# A nanobody against the helices and strands of an ABM domain

The surface we are looking at today belongs to an ABM domain-containing protein from a Gammaproteobacteria bacterium. The binder, a nanobody, covers a stretch of helices, the strands beside them and a bit of loop. Every structure and binding effect here was inferred by computation, not observed in an experiment.

Here is the target: MPEEDNLVAHFCTYKRWQLRDRDNLEALRKLVAEEIVPRYAILPGCQKLSLELIDESDAVLTIQVWDDRTTWETVLQSEAYARWFREYQPILELWDELAIFVDEWTADALGIDPPGQSD

And here is the starting nanobody: EVQLLESGGGLVQAGDSLRLSCAASGRASSLMLFGWFRQAPGKEREFVAAIRWSGNRTYYADSVKGRFTISRDNAKNTVYLQMNSLKPEDTAIYYCAAEIGFDSLVVSNPEFYAYWGQGTQVTVSS

Numbering runs sequentially along each chain, with no antibody scheme. All changes were made in the binder, and each mutant was built on and compared with the best design so far, which I will call the template.

## The binder's loops and the target's charges

Once R27E/F102Y was introduced, the predicted interaction weakened, and the starting design remained the template. In CDR1, Arg27 had formed a salt bridge with target Asp96, despite lying near target Arg20. In CDR3, Phe102 had only grazed target Lys15. The mutant could not be placed reliably, so repulsion between the new glutamate and that aspartate is only a plausible explanation.

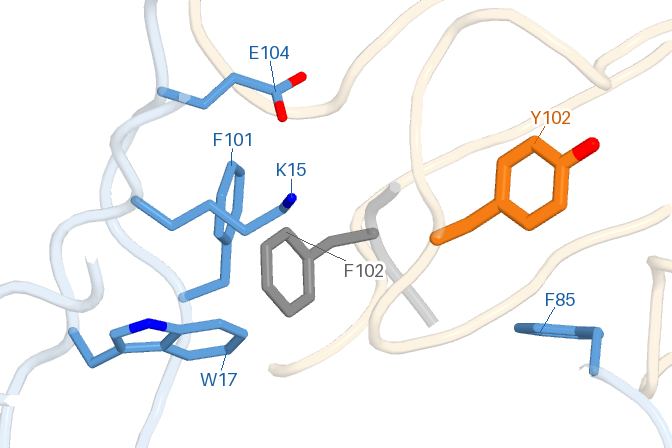
F102Y near target Lys15, Trp17 and Phe85, with the old side chain in gray, the new one in orange and target residues in blue. The close-ups each come from a single predicted structure, whose polar contacts are dashed; a bond that most other predictions lack is treated as absent in the text.

Incorporating S54T/I100R left predicted affinity about the same, and the template stayed. In CDR2, position 54 went from brushing target Phe101 to resting against it and target Asp103. In CDR3, arginine kept isoleucine's contact with target Leu92 but traded target Glu93 for a salt bridge to target Asp96. Binder Asp103 gained a hydrogen bond to target Gln64, while binder Ser30 lost one to target Arg20. Gains and losses apparently cancelled.

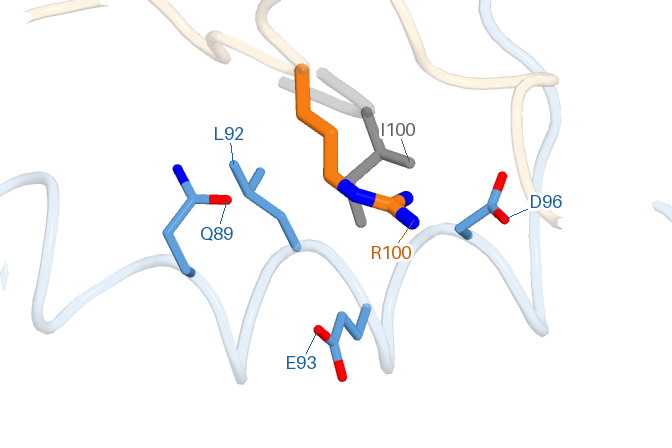
I100R beside target Leu92, Glu93 and Asp96.

With S54Y/D103T applied, binding was presumably reduced, so this mutant was dropped. Binder Ser54 had been at the fringe of target Phe101, and Asp103, in CDR3, at the fringe of target Lys15 and Tyr81. No trustworthy complex emerged, and such faint contacts do not explain why.

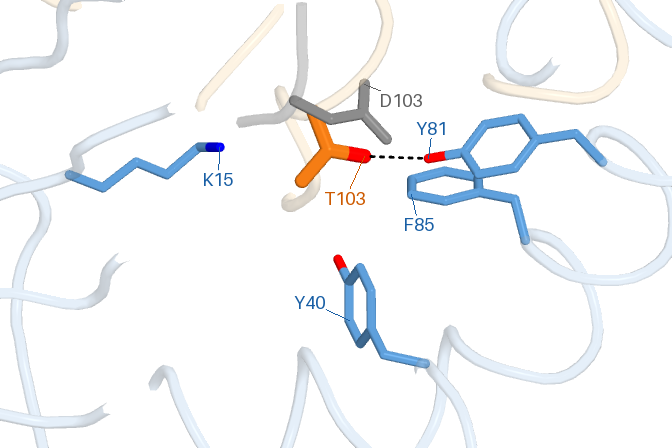
D103T with target Lys15, Tyr40, Tyr81 and Phe85.

## CDR3 between helix and strand

Binding after G101A/F102T/D103N was predicted to be stronger, and this mutant became the template. Binder Gly101 had skimmed target Leu92; alanine now put a methyl group against target Phe101. Binder Thr102 only grazed target Phe85 and Glu104, but binder Asn103 settled against target Trp72 and Leu76. Elsewhere, binder Tyr115 gained a hydrogen bond to target Glu93, though binder Val106 left target Gln77. The loop may have seated better, but no single change can take the credit.

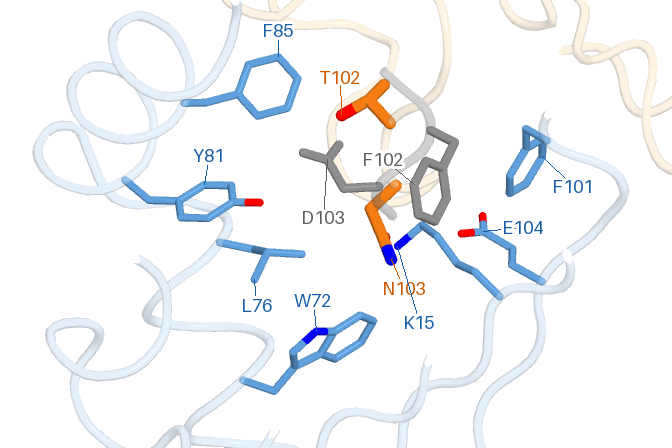
D103N and F102T among target Trp72, Leu76, Phe85 and Glu104.

Once I100R/T102L was introduced, the modelled interaction weakened sharply, and we kept the template. Binder Ile100 had lain across target Leu92, Glu93 and Asp96, while binder Thr102 made little contact. The mutant had no dependable placement. Arginine had been tolerated here earlier, so any cost it carried probably depended on the surrounding loop.

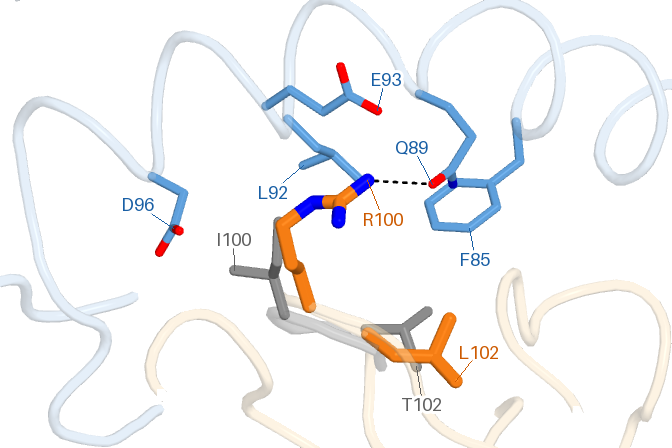
I100R and T102L near target Phe85, Leu92 and Asp96.

Incorporating M32N/T102L boosted predicted affinity, giving a new template. In CDR1, asparagine touched target Phe101 as methionine had. Binder Leu102 rested against target Phe85, which threonine had only brushed, although binder Glu111 lost contact with target Ala82. A hydrocarbon side chain suits an aromatic ring, which may explain the gain. Notice that T102L was also in the previous mutant: the companion change mattered.

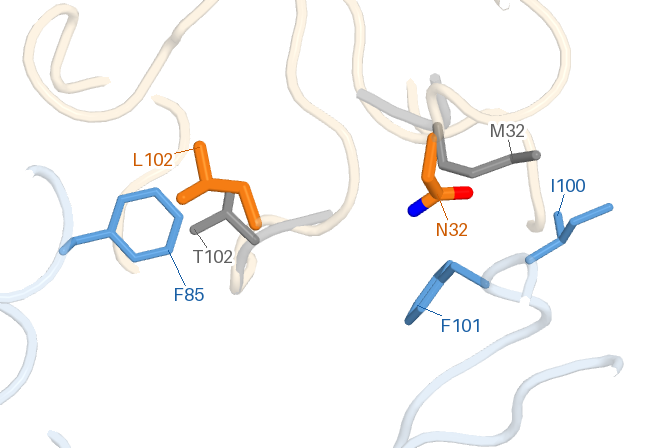
M32N and T102L with target Phe85, Ile100 and Phe101.

## CDR1 and the edge of the site

With R27K/N32L applied, binding was presumably much reduced, and the template stood. Binder Arg27 had paired with target Asp96, and binder Asn32 had leaned on target Phe101. Lysine keeps the charge and leucine ought to suit a ring, yet no convincing complex formed. The old contacts do not account for that.

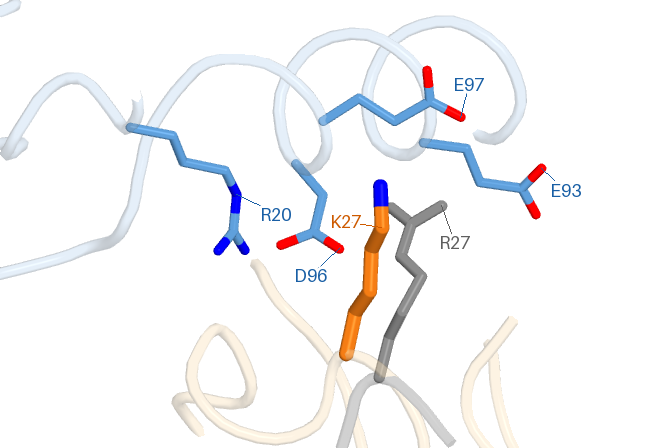
R27K near target Arg20, Glu93, Asp96 and Glu97.

Binding after S29D/N103D was computed to be stronger, so both changes were carried forward. In CDR1, Ser29 had hardly reached target Ile100; aspartate formed a salt bridge with target Arg20. The restored binder Asp103 stayed against target Trp72 and Leu76 and now paired with target Lys15, despite the like charge of target Glu104 nearby. That glutamate gained a salt bridge from binder Arg57 and a hydrogen bond from binder Ser104. Better charge matching probably helped.

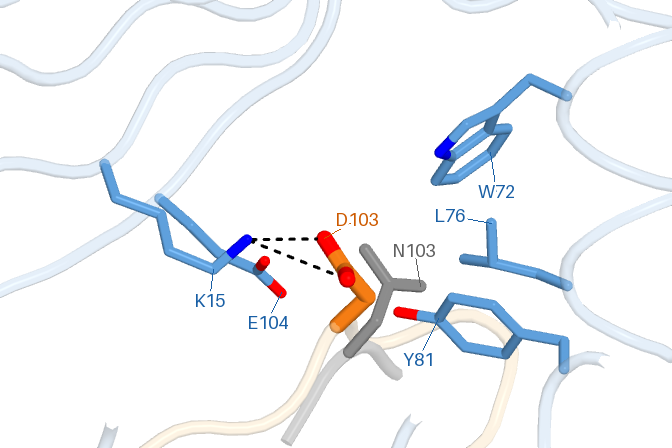
N103D among target Lys15, Trp72, Leu76 and Glu104.

## The aromatic patch and its neighbors

Once E99S/A101T was introduced into CDR3, the predicted interaction weakened greatly, and the mutant was set aside. Binder Glu99 had touched target Phe85 and hydrogen-bonded to target Gln89; serine, probably too short, held neither. At position 101, threonine kept alanine's contact with target Trp17 but exchanged target Phe101 for Leu92. Binder Ala114 and Tyr115 also let go of target Gln89 and Glu93, respectively.

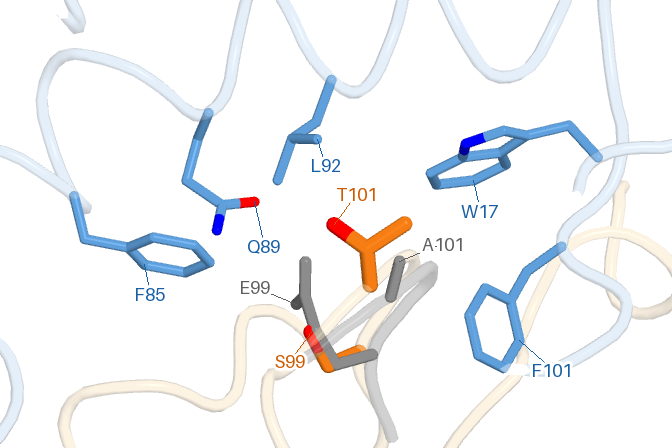
A101T and E99S with target Trp17, Phe85, Gln89 and Phe101.

Incorporating Y59Q/D103V cut predicted affinity substantially, leaving the template in place. Position 59, in CDR2, had no lasting contact either way. Valine could not keep binder Asp103's salt bridge to target Lys15, and lay instead against target Trp84, Phe85 and Tyr88. The whole nanobody shifted, and binder Glu99 lost its bond to target Gln89. The aspartate may have helped hold the loop in register.

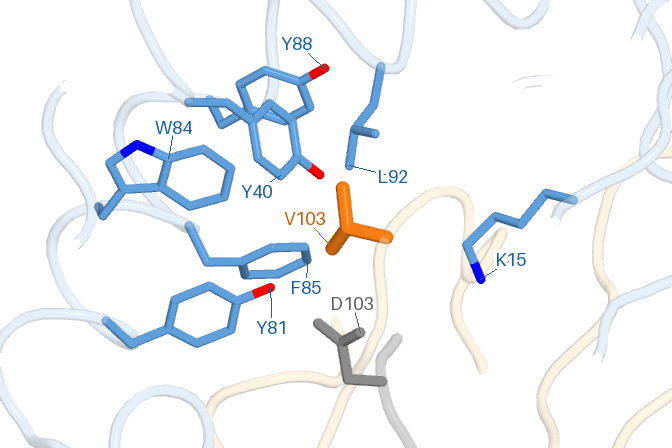
D103V with target Lys15, Trp84, Phe85 and Tyr88, the old binder laid onto the new pose.

With L102I/F112W applied in CDR3, binding was presumably far weaker, and neither change was kept. Binder Leu102 had met target Phe85, and binder Phe112 had nestled against target Tyr81, Ala82 and Phe85. The mutant's position was uncertain. Both side chains stayed hydrophobic, so shape may have been the problem: isoleucine branches closer to the backbone, and tryptophan is bulkier.

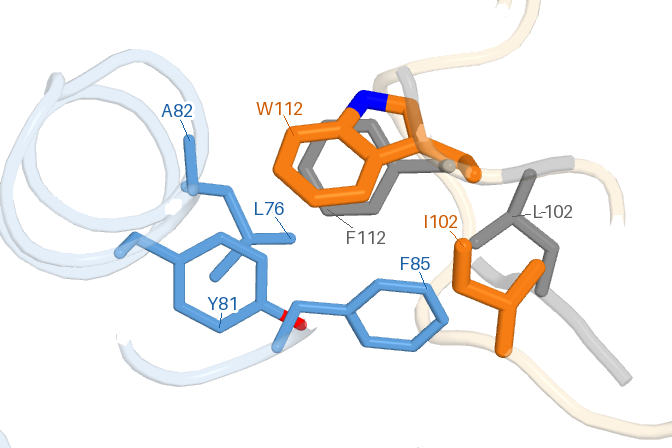
F112W and L102I near target Tyr81, Ala82 and Phe85.

Binding after A101I/D103F/F112L was predicted to be much weaker, so the template held. These changes enlarged the alanine lying against target Trp17 and Phe101, removed the charge paired with target Lys15, and took away the ring beside target Tyr81 and Phe85. With no reliable complex to inspect, any of them could have been responsible.

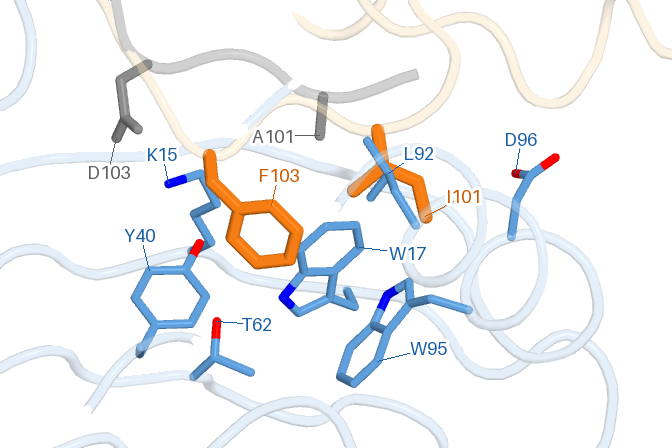
D103F and A101I near target Lys15, Trp17 and Leu92, the mutant laid onto the earlier design's pose.

## Along the helices

Once S30N/L105V was introduced, the computed interaction weakened considerably, and we stayed with the template. In CDR1, asparagine kept serine's hydrogen bond to target Asp96 and added bonds to the backbone of target Ala99 and Phe101. But in CDR3, Leu105 had spanned target Trp72, Glu73, Leu76 and Gln77, whereas the shorter valine touched target Phe85 instead. Binder Ile100, Ala101 and Leu102 lost contacts too. The lost packing seems to have outweighed the new bonds.

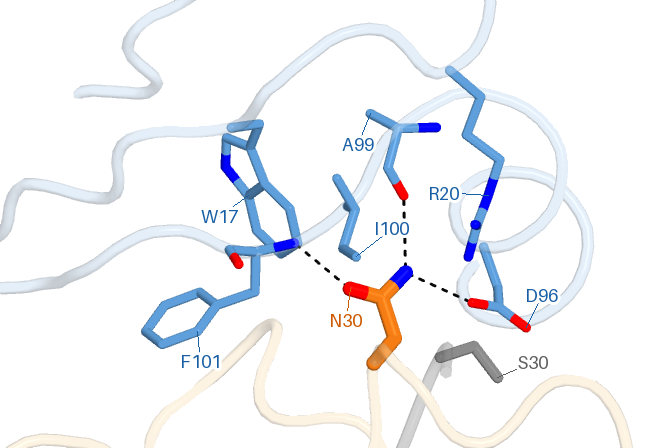
S30N with target Asp96, Ala99, Ile100 and Phe101.

Incorporating S54R/E99Q raised predicted affinity, and this mutant took over as the template. Binder Ser54 had made no stable contact, and arginine merely brushed target Ile100, Phe101 and Val102. Binder Gln99 gave up glutamate's contact with target Phe85 but kept the hydrogen bond to target Gln89, while binder Ser30 regained its bond to target Arg20. Both changes made the binder more positive, which might suit this acidic target, but the contacts alone explain little.

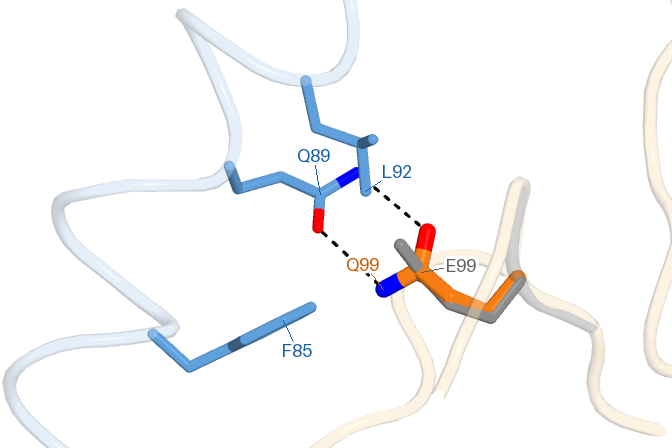
E99Q beside target Phe85, Gln89 and Leu92.

With I100L/A101P/L102S applied, binding was presumably greatly reduced, and the mutant was discarded. Each position kept its target partners: Leu92, Glu93 and Asp96 for the first, Trp17 and Phe101 for the second, and Phe85 for the third. However, binder Ser30, Arg52 and Gln99 lost their polar links to target Arg20, Glu104 and Gln89, respectively. Proline may have bent the loop, and serine offers a ring less nonpolar surface.

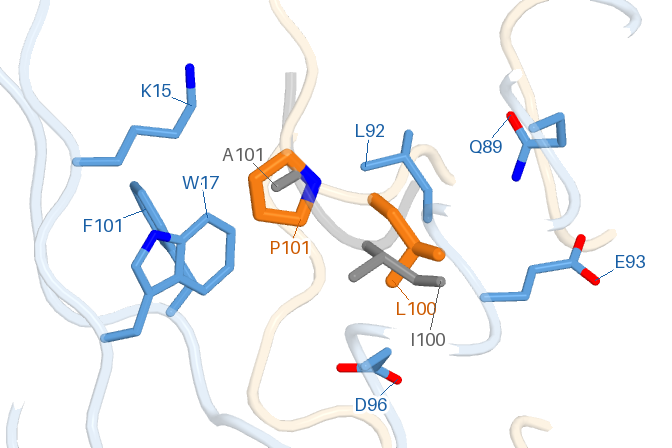
I100L and A101P with target Trp17, Leu92, Asp96 and Phe101.

Binding after Q99L/L105S was expected to be far weaker, and the template was unchanged. Leucine could not supply binder Gln99's hydrogen bond to target Gln89, and serine is small and polar for the place binder Leu105 had filled by target Trp72 and Leu76. Those are inferences, since the mutant found no credible placement.

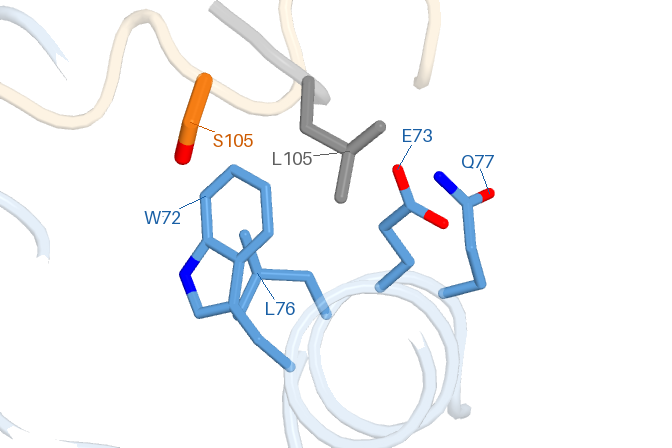
L105S near target Trp72, Glu73, Leu76 and Gln77.

Once I100P/S104K/A114H was introduced into CDR3, the predicted interaction weakened markedly, and these changes were left behind. Proline retained only target Leu92 among isoleucine's partners. Lysine gave up serine's hydrogen bonds to target Glu104 and lay against target Trp72 and Leu76. Histidine hydrogen-bonded to target Gln89, which alanine had simply touched, and to target Glu93. Yet binder Gln99 lost its hydrogen bond and binder Asp103 its salt bridge, so the new bonds apparently came at the expense of established ones.

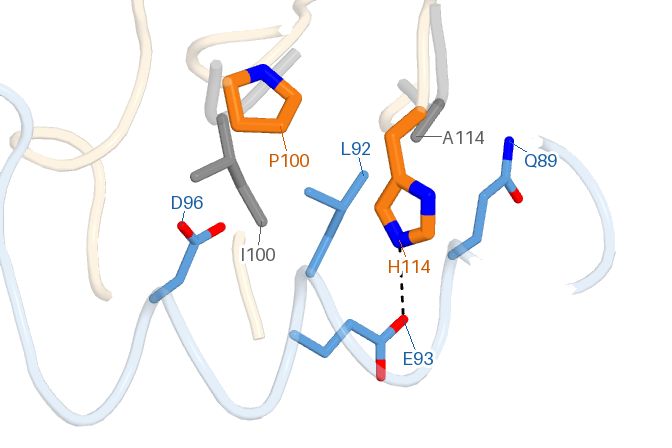
I100P and A114H with target Gln89, Leu92, Glu93 and Asp96.

## What this surface asks of a binder

The best design overall was the S54R/E99Q mutant, which differed from the start by S29D/M32N/S54R/E99Q/G101A/F102L. It was predicted to bind far better than the start, with a confidently modelled interface.

Here is its sequence: EVQLLESGGGLVQAGDSLRLSCAASGRADSLNLFGWFRQAPGKEREFVAAIRWRGNRTYYADSVKGRFTISRDNAKNTVYLQMNSLKPEDTAIYYCAAQIALDSLVVSNPEFYAYWGQGTQVTVSS

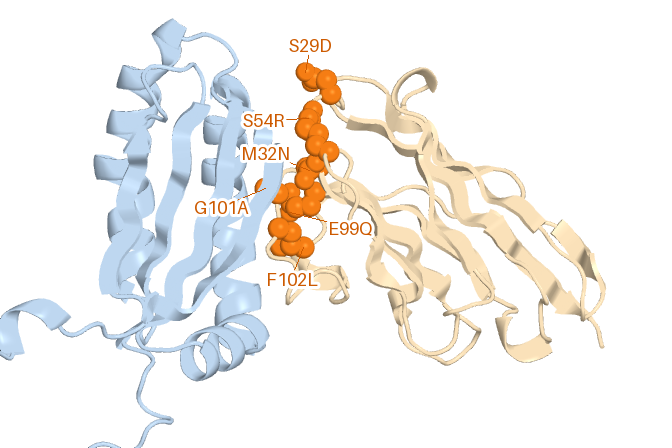
The whole final complex, with the target in pale blue, the binder in pale orange and side chains that differ from the start as orange spheres.

So what did the predictions favor? Because changes always came in groups, these preferences are inferences. CDR3 carried most of the interface with well-fitted hydrophobic side chains: Ile100 against target Leu92, a small Ala101 by target Trp17 and Phe101, Leu102 and Phe112 at target Phe85, and Leu105 across target Trp72 and Leu76.

Around that core, they favored complementary polar groups. Binder Asp29 and Asp103 answered target Arg20 and Lys15, while binder Arg52, Arg57 and Ser104 engaged target Glu104. Binder Ser30 bonded to target Arg20 and Asp96, and binder Gln99 had the length and polarity to bond to target Gln89.

The predictions argued against mutants that shortened Leu105, grew position 101 beyond alanine, put proline at 100 or 101, made 103 hydrophobic, or replaced Arg27 or Phe112. New hydrogen bonds did not rescue a mutant in which CDR3 had lost its fit.